# A minibinder against a bacterial heme-binding protein

The starting design was an 80-residue helical minibinder aimed at a heme-binding protein from the Terrabacteria group.

Target: MAKYETPRFQVVKKDGAFQIRHYQGFSTTAVREDQFSGNRGFGVLFGYISGQNQDKEKIAMTVPVINELEKGRMSMEFIVPSKYQEHIPGPLNPNIEIKHYPPHHAAVLIFSGGVNPDKIQLQVDKLSDRLMDMNIQPKGPFRLARYNSPFSIPKFRHNEIIVEVDWPETT

Starting design: NSMYEALLFFLEVVEDIEDFEESEETYEEFIRMIEKHAEKKGRELEVTEKDRQLIEYVLFLFDDKEEVKEVIKELMKYYQ

Folding the sequences together gives this model.
């Protein structure tokens, strides 16, 4: 299995599939899509990392691949490798946005297998309910994060629902 | 050898798999299926590391046969 760079974080709380993480900062390239499937966003972002950028730079693939979840909309985001921290090649496609995530805390719920709208919503609800019980307020949209697997099928995938939170300011 | 040709044979292999969502092939086994399919068509396909990474990306991101086929077709237009 190929190794892919992933954002750095520390686990500051863990309870089974639930975690609180402190992420170091990272950036993404993002495309918005009107459909949950996300098919158009993938091609656009893959074009960018393949050299369709102002520098004609071939950029290594990373994990996770992120979908920002909003009512009726889903955007796809690729993590920018940390080597471009000082200069991210500018996109040529106007539908690509560069997003910057400063250091932050996030609540995470880990789950496996394939994803579909009902399963994703179930996991979002579980994470949201857990945070409500802990008196922690989500700080922005929920995200789906999907990681590579040695297997070609959904059964063995590692997936996460992620949302930014304040921590420990909510204690 | 081009990314387009690798994608074409990837699509054809996906189309041929009846129980795509139930199959338990490793990533490496899937790549070998693509290479073997190309050989049967009389083509010498060199699957580069970049091609392998793209194929892996598609396979872990998308959950069903029709979704995977749609993504491959979109990518083929990009590399045409």
């Amino acid at each position: 299995m190929a190794k892919y760079e992933t954002p750095r974080f520390q686990v500051v709380k863990k309870d089974g599939a639930f975690q609180i993480r402190h992420y170091q900062g990272f950036s993404t390239t993002a495309v918005r899509e009107d459909q949950f499937s996300g098919n158009r966003g993938f091609g656009v972002l893959f074009g960018y990392i393949s050299g369709q950028n102002q520098d004609k730079e071939k950029i290594a693939m990373t994990v996770p691949v992120i979908n920002e979840l909003e009512k009726g909309r889903m955007s796809m985001e690729f993590i920018v490798p940390s080597k471009y921290q000082e200069h991210i090649p500018g996109p040529l496609n106007p539908n690509i946005e560069i997003k910057h995530y400063p250091p932050h805390h996030a609540a995470v719920l880990i789950f496996s297998g394939g994803v579909n709208p009902d399963k994703i919503q179930l996991q979002v609800d579980k994470l949201s309910d857990r945070l409500m019980d802990m008196n922690i307020q989500p700080k922005g949209p929920f995200r789906l994060a999907r990681y590579n697997s040695p297997f070609s099928i959904p059964k063995f995938r590692h997936n996460e629902i992620i949302v930014e939170v304040d921590w420990p300011e909510t204690t | 050898n081009s990314m387009y040709e690798a994608l074409l044979f990837f699509l054809e292999v996906v189309e041929d798999i009846e129980d795509f969502e139930e199959s338990e092939e490793t990533y490496e086994e899937f790549i070998r299926m693509i290479e073997k399919h190309a050989e049967k068509k009389g083509r010498e396909l060199e699957v580069t590391e970049k091609d392998r990474q793209l194929i892996e990306y598609v396979l872990f991101l998308f959950d069903d046969k029709e979704e995977v086929k749609e993504v491959i077709k979109e990518l083929m237009k990009y590399y045409q």

The binder's helices 3 and 4 lay against the target's Phe42 and Phe46. The end of helix 3 reached target Val65 and Arg146, while the loop before helix 2 met target Phe151 and Ser152. Every structure and effect on binding described here came from computation, not experiment.

## Helix 3 and the loop after it

Step 1 was Lys50→Met, and the variant was predicted to bind better. The lysine, on helix 3, had only grazed the target's Phe46 and Ser50, whereas methionine packed against both and against target Lys58. An uncharged, flexible chain probably suited a spot between an aromatic ring and a lysine. The edit was kept.

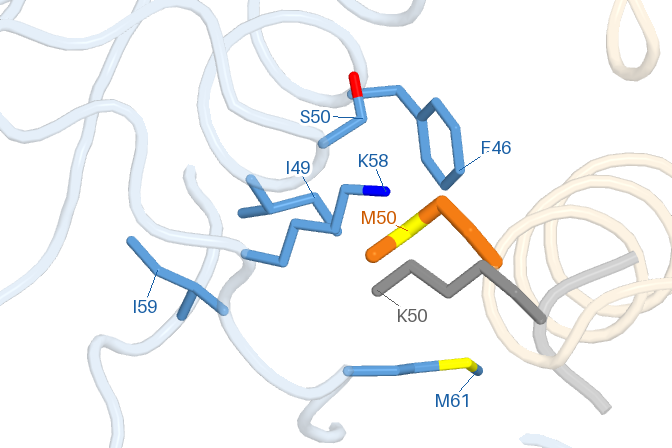
Lys50→Met near target Phe46, Ser50 and Lys58, with the old side chain gray, the new one orange and target residues blue. Each close-up shows one of several predicted models, with close polar atoms joined by dashes; a bond that most other predictions lack is treated as absent in the text.

Step 2 combined Glu56→Gln and Phe60→Ile, and the binder was now expected to bind more readily. Glutamine kept the hydrogen bond to target Tyr4 but lost the one to Asn148. Isoleucine gave up target Met61 and Val65 while still packing against Arg146, Tyr147 and Asn148. These contacts did not explain the gain. Both edits were carried forward.

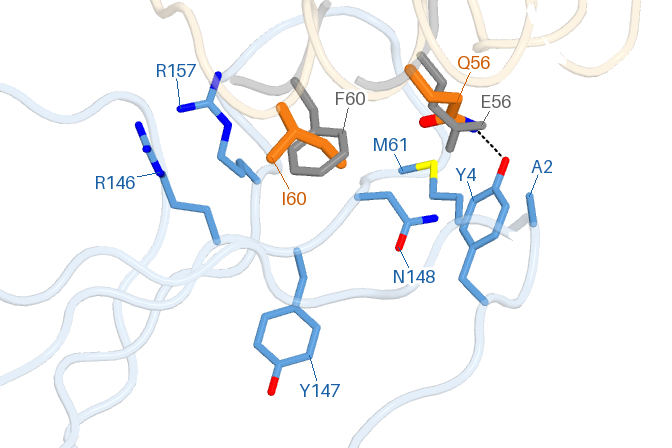
Glu56→Gln and Phe60→Ile among target Tyr4, Met61, Arg146, Tyr147 and Asn148.

Step 3 was Asp63→Tyr, which bound far worse in the model than the best design so far. Just past helix 3, the aspartate had formed a salt bridge with target Arg157 and a hydrogen bond to the backbone of Val115. Tyrosine merely packed against target Gly114 and Arg157, suggesting that this site favored a small, negatively charged group. The edit was dropped.

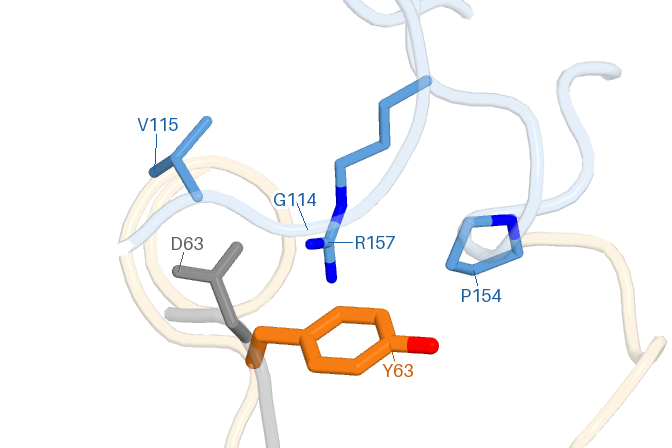
Asp63→Tyr beside target Gly114, Val115 and Arg157.

Step 4 made Thr26→Ile, Phe30→Lys, Leu61→Tyr and Tyr78→Gln, for a large loss of predicted affinity. The binder shifted, and its positions 26 and 30 let go of target Phe151 and Ser152. Tyrosine at 61 hydrogen-bonded to the backbone of target Thr62 but lost Met76, while glutamine at 78 lacked the old hydrogen bond to target Gln52. No single edit could be blamed, and none was kept.

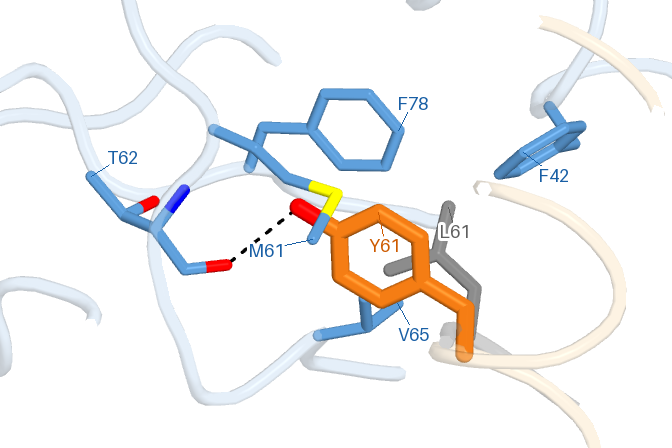
Leu61→Tyr near target Phe42, Thr62 and Val65, with the old binder laid onto the new pose.

## The face against Phe42 and Phe46

Step 5 paired Glu21→Arg with Leu54→Val, which seemed to leave predicted affinity lower. Loop position 21 made only glancing contact either way, and valine on helix 3 still met the target's Phe42 and Phe46. The binder moved, however, and its Glu25 lost its hydrogen bonds to target Ser152. Either the shorter side chain or the reversed charge might have caused the shift. Both were discarded.

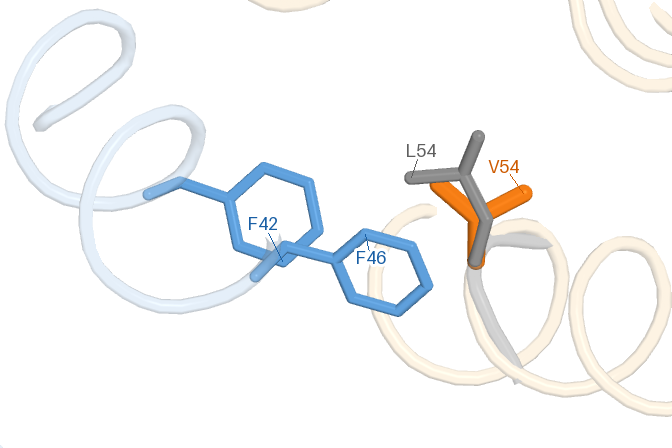
Leu54→Val against target Phe42 and Phe46.

In step 6, Tyr57→Leu and Glu74→Tyr made the binder more potent at binding, as modelled. Leucine kept the target's Phe42, Phe46, Met61 and Phe78 but no longer reached Ile49 or Val65. On helix 4, tyrosine packed against target Asn39 and Arg40, where glutamate had made no lasting contact. A compact fit at 57, the added surface at 74, or both may have helped. The pair was retained.

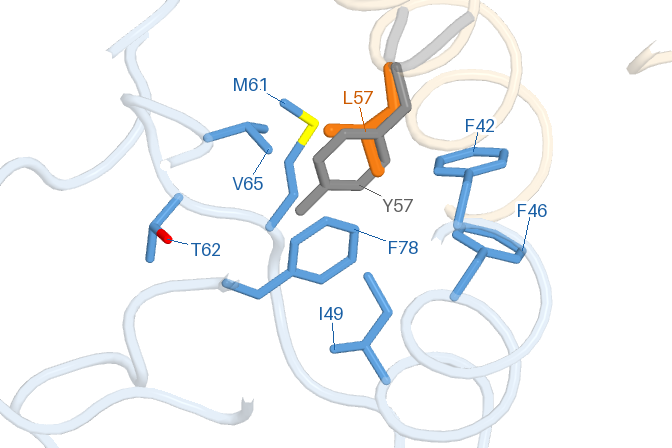
Tyr57→Leu among target Phe42, Phe46, Met61 and Phe78.

Step 7 tried Glu22→Ile with Leu57→Tyr, and the computed binding was much weaker. Tyrosine regained target Ile49 and Val65, but isoleucine lost a faint contact with target Ile153, and the surrounding binder loop lost its bonds to target Ser152 and Lys155. Together with step 6, this hinted that leucine suited position 57 better, though neither step isolated it. The edits were set aside.

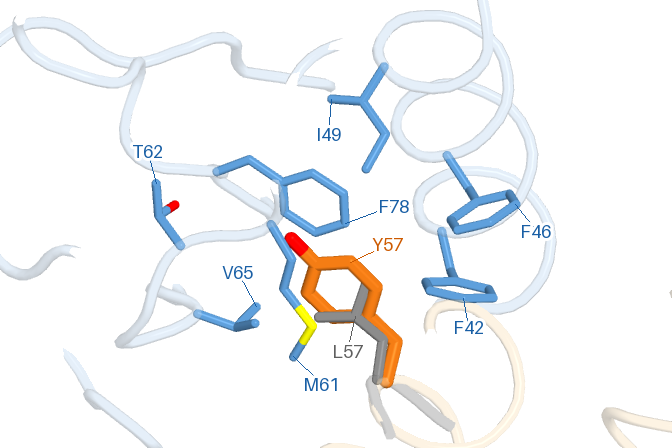
Leu57→Tyr among target Phe42, Phe46, Ile49, Val65 and Phe78.

Step 8 introduced Phe20→Met and Leu61→Tyr, and the binder was predicted to bind less readily. Loop position 20 lost its light touch on target Ile153. Tyrosine kept leucine's partners, target Phe42, Val65 and Met76, and added a hydrogen bond to Asn67, so the contacts offered no clear reason for the loss. Neither edit was adopted.

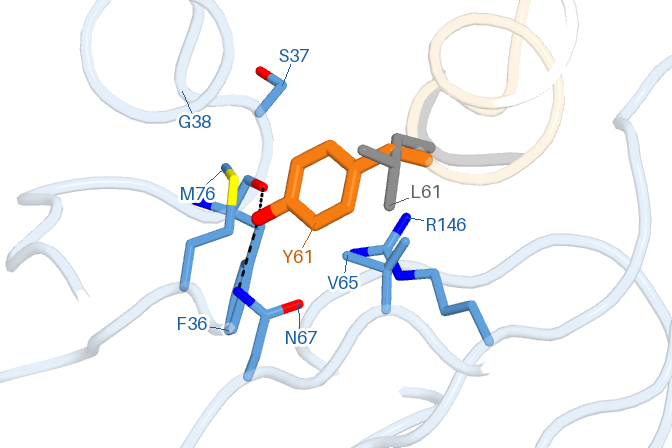
Leu61→Tyr near target Val65, Asn67, Met76 and Arg146.

Step 9 made Leu75→Ala and Tyr79→Phe on helix 4, with worse modelled binding than the best design so far. Alanine no longer reached target Phe42, while phenylalanine packed against target Phe46, which tyrosine had only brushed. Uncovering part of Phe42 may have cost more than the new contact returned. Both edits were dropped.

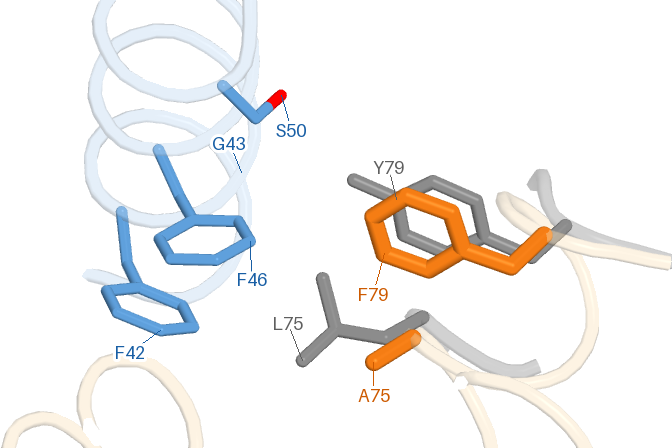
Leu75→Ala and Tyr79→Phe facing target Phe42 and Phe46.

## The end of helix 3 and the Asn39 edge

Step 10 brought Leu61→Thr and Glu70→Ser, for a gain in predicted affinity. Threonine still packed against the target's Phe42, Val65 and Met76, although a backbone hydrogen bond to Arg146 was lost. On helix 4, serine hydrogen-bonded to target Asn39, which glutamate had scarcely reached. Shorter side chains may have fitted these spots more closely. Both were carried forward.

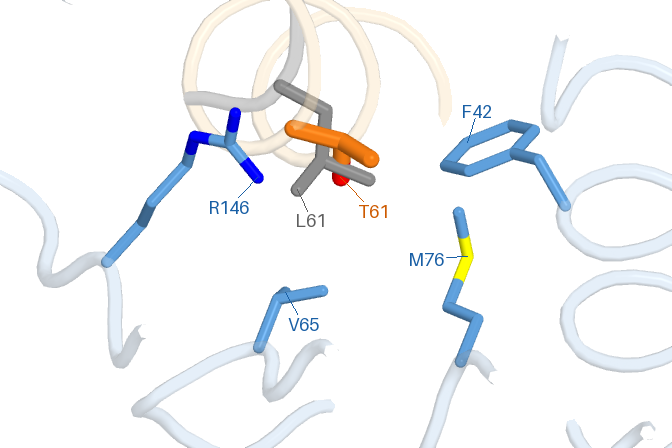
Leu61→Thr beside target Phe42, Val65, Met76 and Arg146.

Step 11 paired Glu28→Asp with Ile60→Asn, and expected affinity came out far lower. Position 28, on helix 2, had no stable target contact in either form. Asparagine kept target Asn148 and the backbone bond to Arg157 but lost isoleucine's packing against Val65, Arg146 and Tyr147. Losing that nonpolar bulk was the likelier cause. Neither edit was kept.

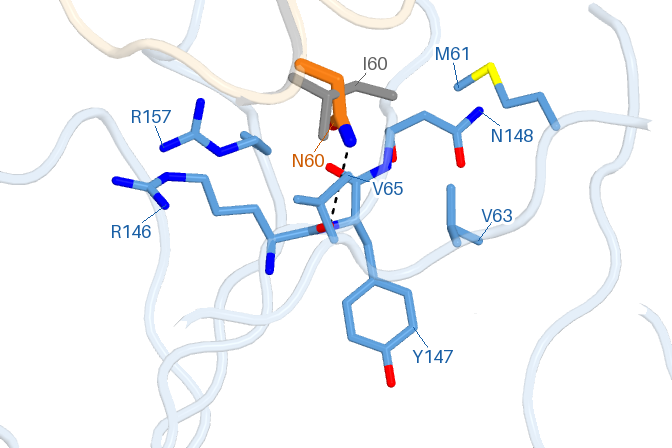
Ile60→Asn near target Val65, Arg146, Tyr147 and Asn148.

## The loop facing Phe151

In step 12, Glu21→Lys, Glu25→Asn, Ser70→Glu and Tyr79→His made the binder much less potent in its predicted binding. Position 25 lost its backbone hydrogen bonds to target Ser152, and position 70 its bond to target Asn39. Positions 21 and 79 gave up already faint contacts. The cost may have been spread over several sites, and all four edits were discarded.

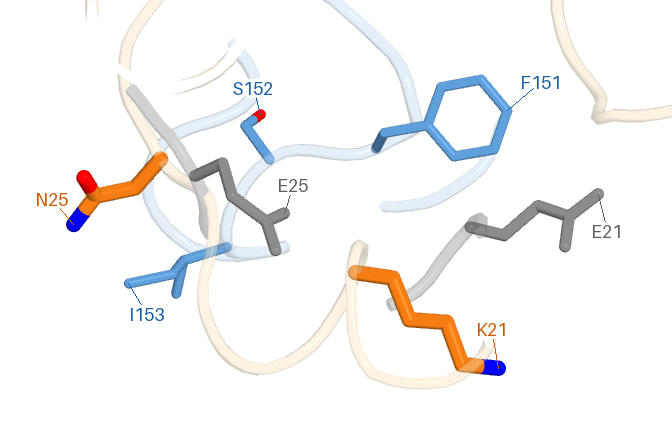
Glu21→Lys and Glu25→Asn near target Phe151, Ser152 and Ile153, with the old binder laid onto the new pose.

Step 13 made Met3→Arg, Leu8→Lys, Glu12→Gln and Glu25→Tyr, and the variant was computed to bind better. On helix 1, arginine kept the packing against target Phe46 and added a hydrogen bond to Ser50, while positions 8 and 12 stayed out of contact. Tyrosine traded the bonds to target Ser152 for packing against Phe151, joined by the binder's Phe20 and Ser23. Those bonds were thus dispensable here, perhaps because covering the aromatic ring compensated. All four edits were kept.

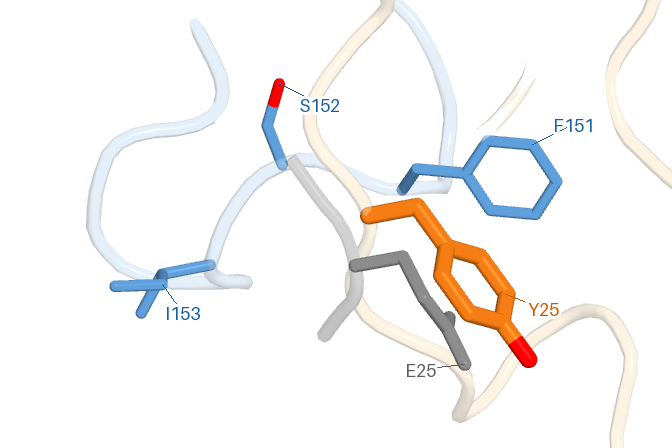
Glu25→Tyr beside target Phe151, Ser152 and Ile153.

## Along helices 3 and 4

Step 14 was Leu54→Met, and the binder was expected to bind about as before. Methionine packed against target Phe46 but not Phe42, which the binder's Val71 now touched. That exchange may have evened things out. Leucine stayed.

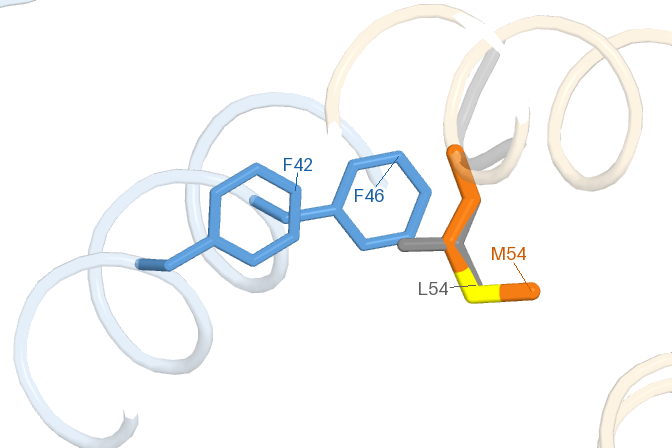
Leu54→Met against target Phe42 and Phe46.

Step 15 combined Tyr27→Thr, Ile60→Trp, Ser70→His and Tyr74→Gln, and predicted binding fell far below that of the best design so far. The binder shifted. Tryptophan lay against target Tyr4, Met61 and Val63 instead of Val65, Arg146 and Tyr147, possibly because it was too large for isoleucine's site. Position 27 lost target Ser149, histidine lacked serine's hydrogen bond to Asn39, and glutamine only skimmed Asn39 and Arg40. None was adopted.

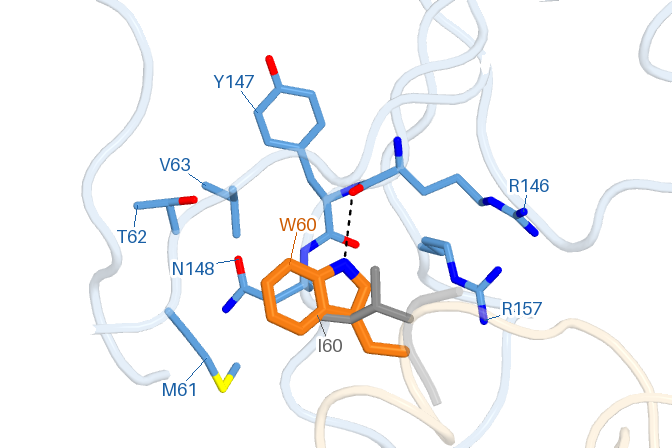
Ile60→Trp among target Met61, Val63, Arg146, Tyr147 and Asn148.

## The resulting interface

The best design overall came from step 13 and carried the edits of steps 1, 2, 6, 10 and 13. It was predicted to bind far better than the starting design, with a confidently modelled interface.

Final design: NSRYEALKFFLQVVEDIEDFEESEYTYEEFIRMIEKHAEKKGRELEVTEMDRQLIQLVLITFDDKEEVKSVIKYLMKYYQ

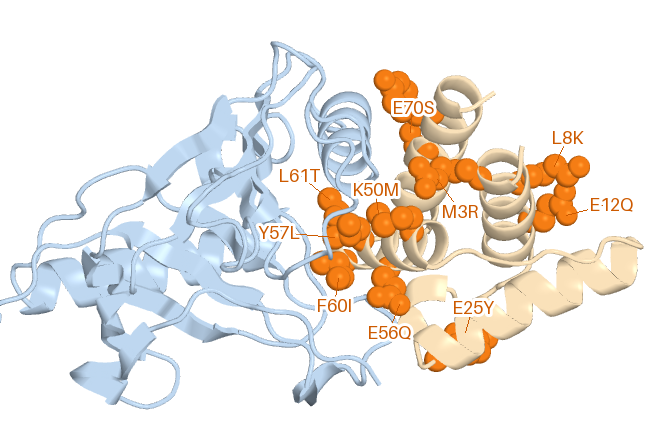
The whole final complex, with the target pale blue, the binder pale orange and side chains that differ from the start as orange spheres.

The predictions favored nonpolar cover for the target's Phe42 and Phe46, supplied by the binder's Met50, Leu54, Leu57, Val58 and Leu75, with methionine tolerated at 54. At the end of helix 3, they favored compact Ile60 and Thr61, followed by acidic Asp63, which finally paired with target Arg73 and Arg146. Around the rim, they favored hydrogen bonds from binder Arg3, Gln56 and Ser70 to target Ser50, Tyr4 and Asn39, respectively. Aromatic rings also featured, with binder Tyr74 against target Asn39 and Arg40, and binder Phe20, Tyr25 and Phe30 around target Phe151.

The clearest thing to avoid was replacing the binder's Asp63 with tyrosine. Designs with asparagine or tryptophan at 60, tyrosine at 61, valine at 54 or alanine at 75 also had weaker predicted binding, although each of those edits came with others.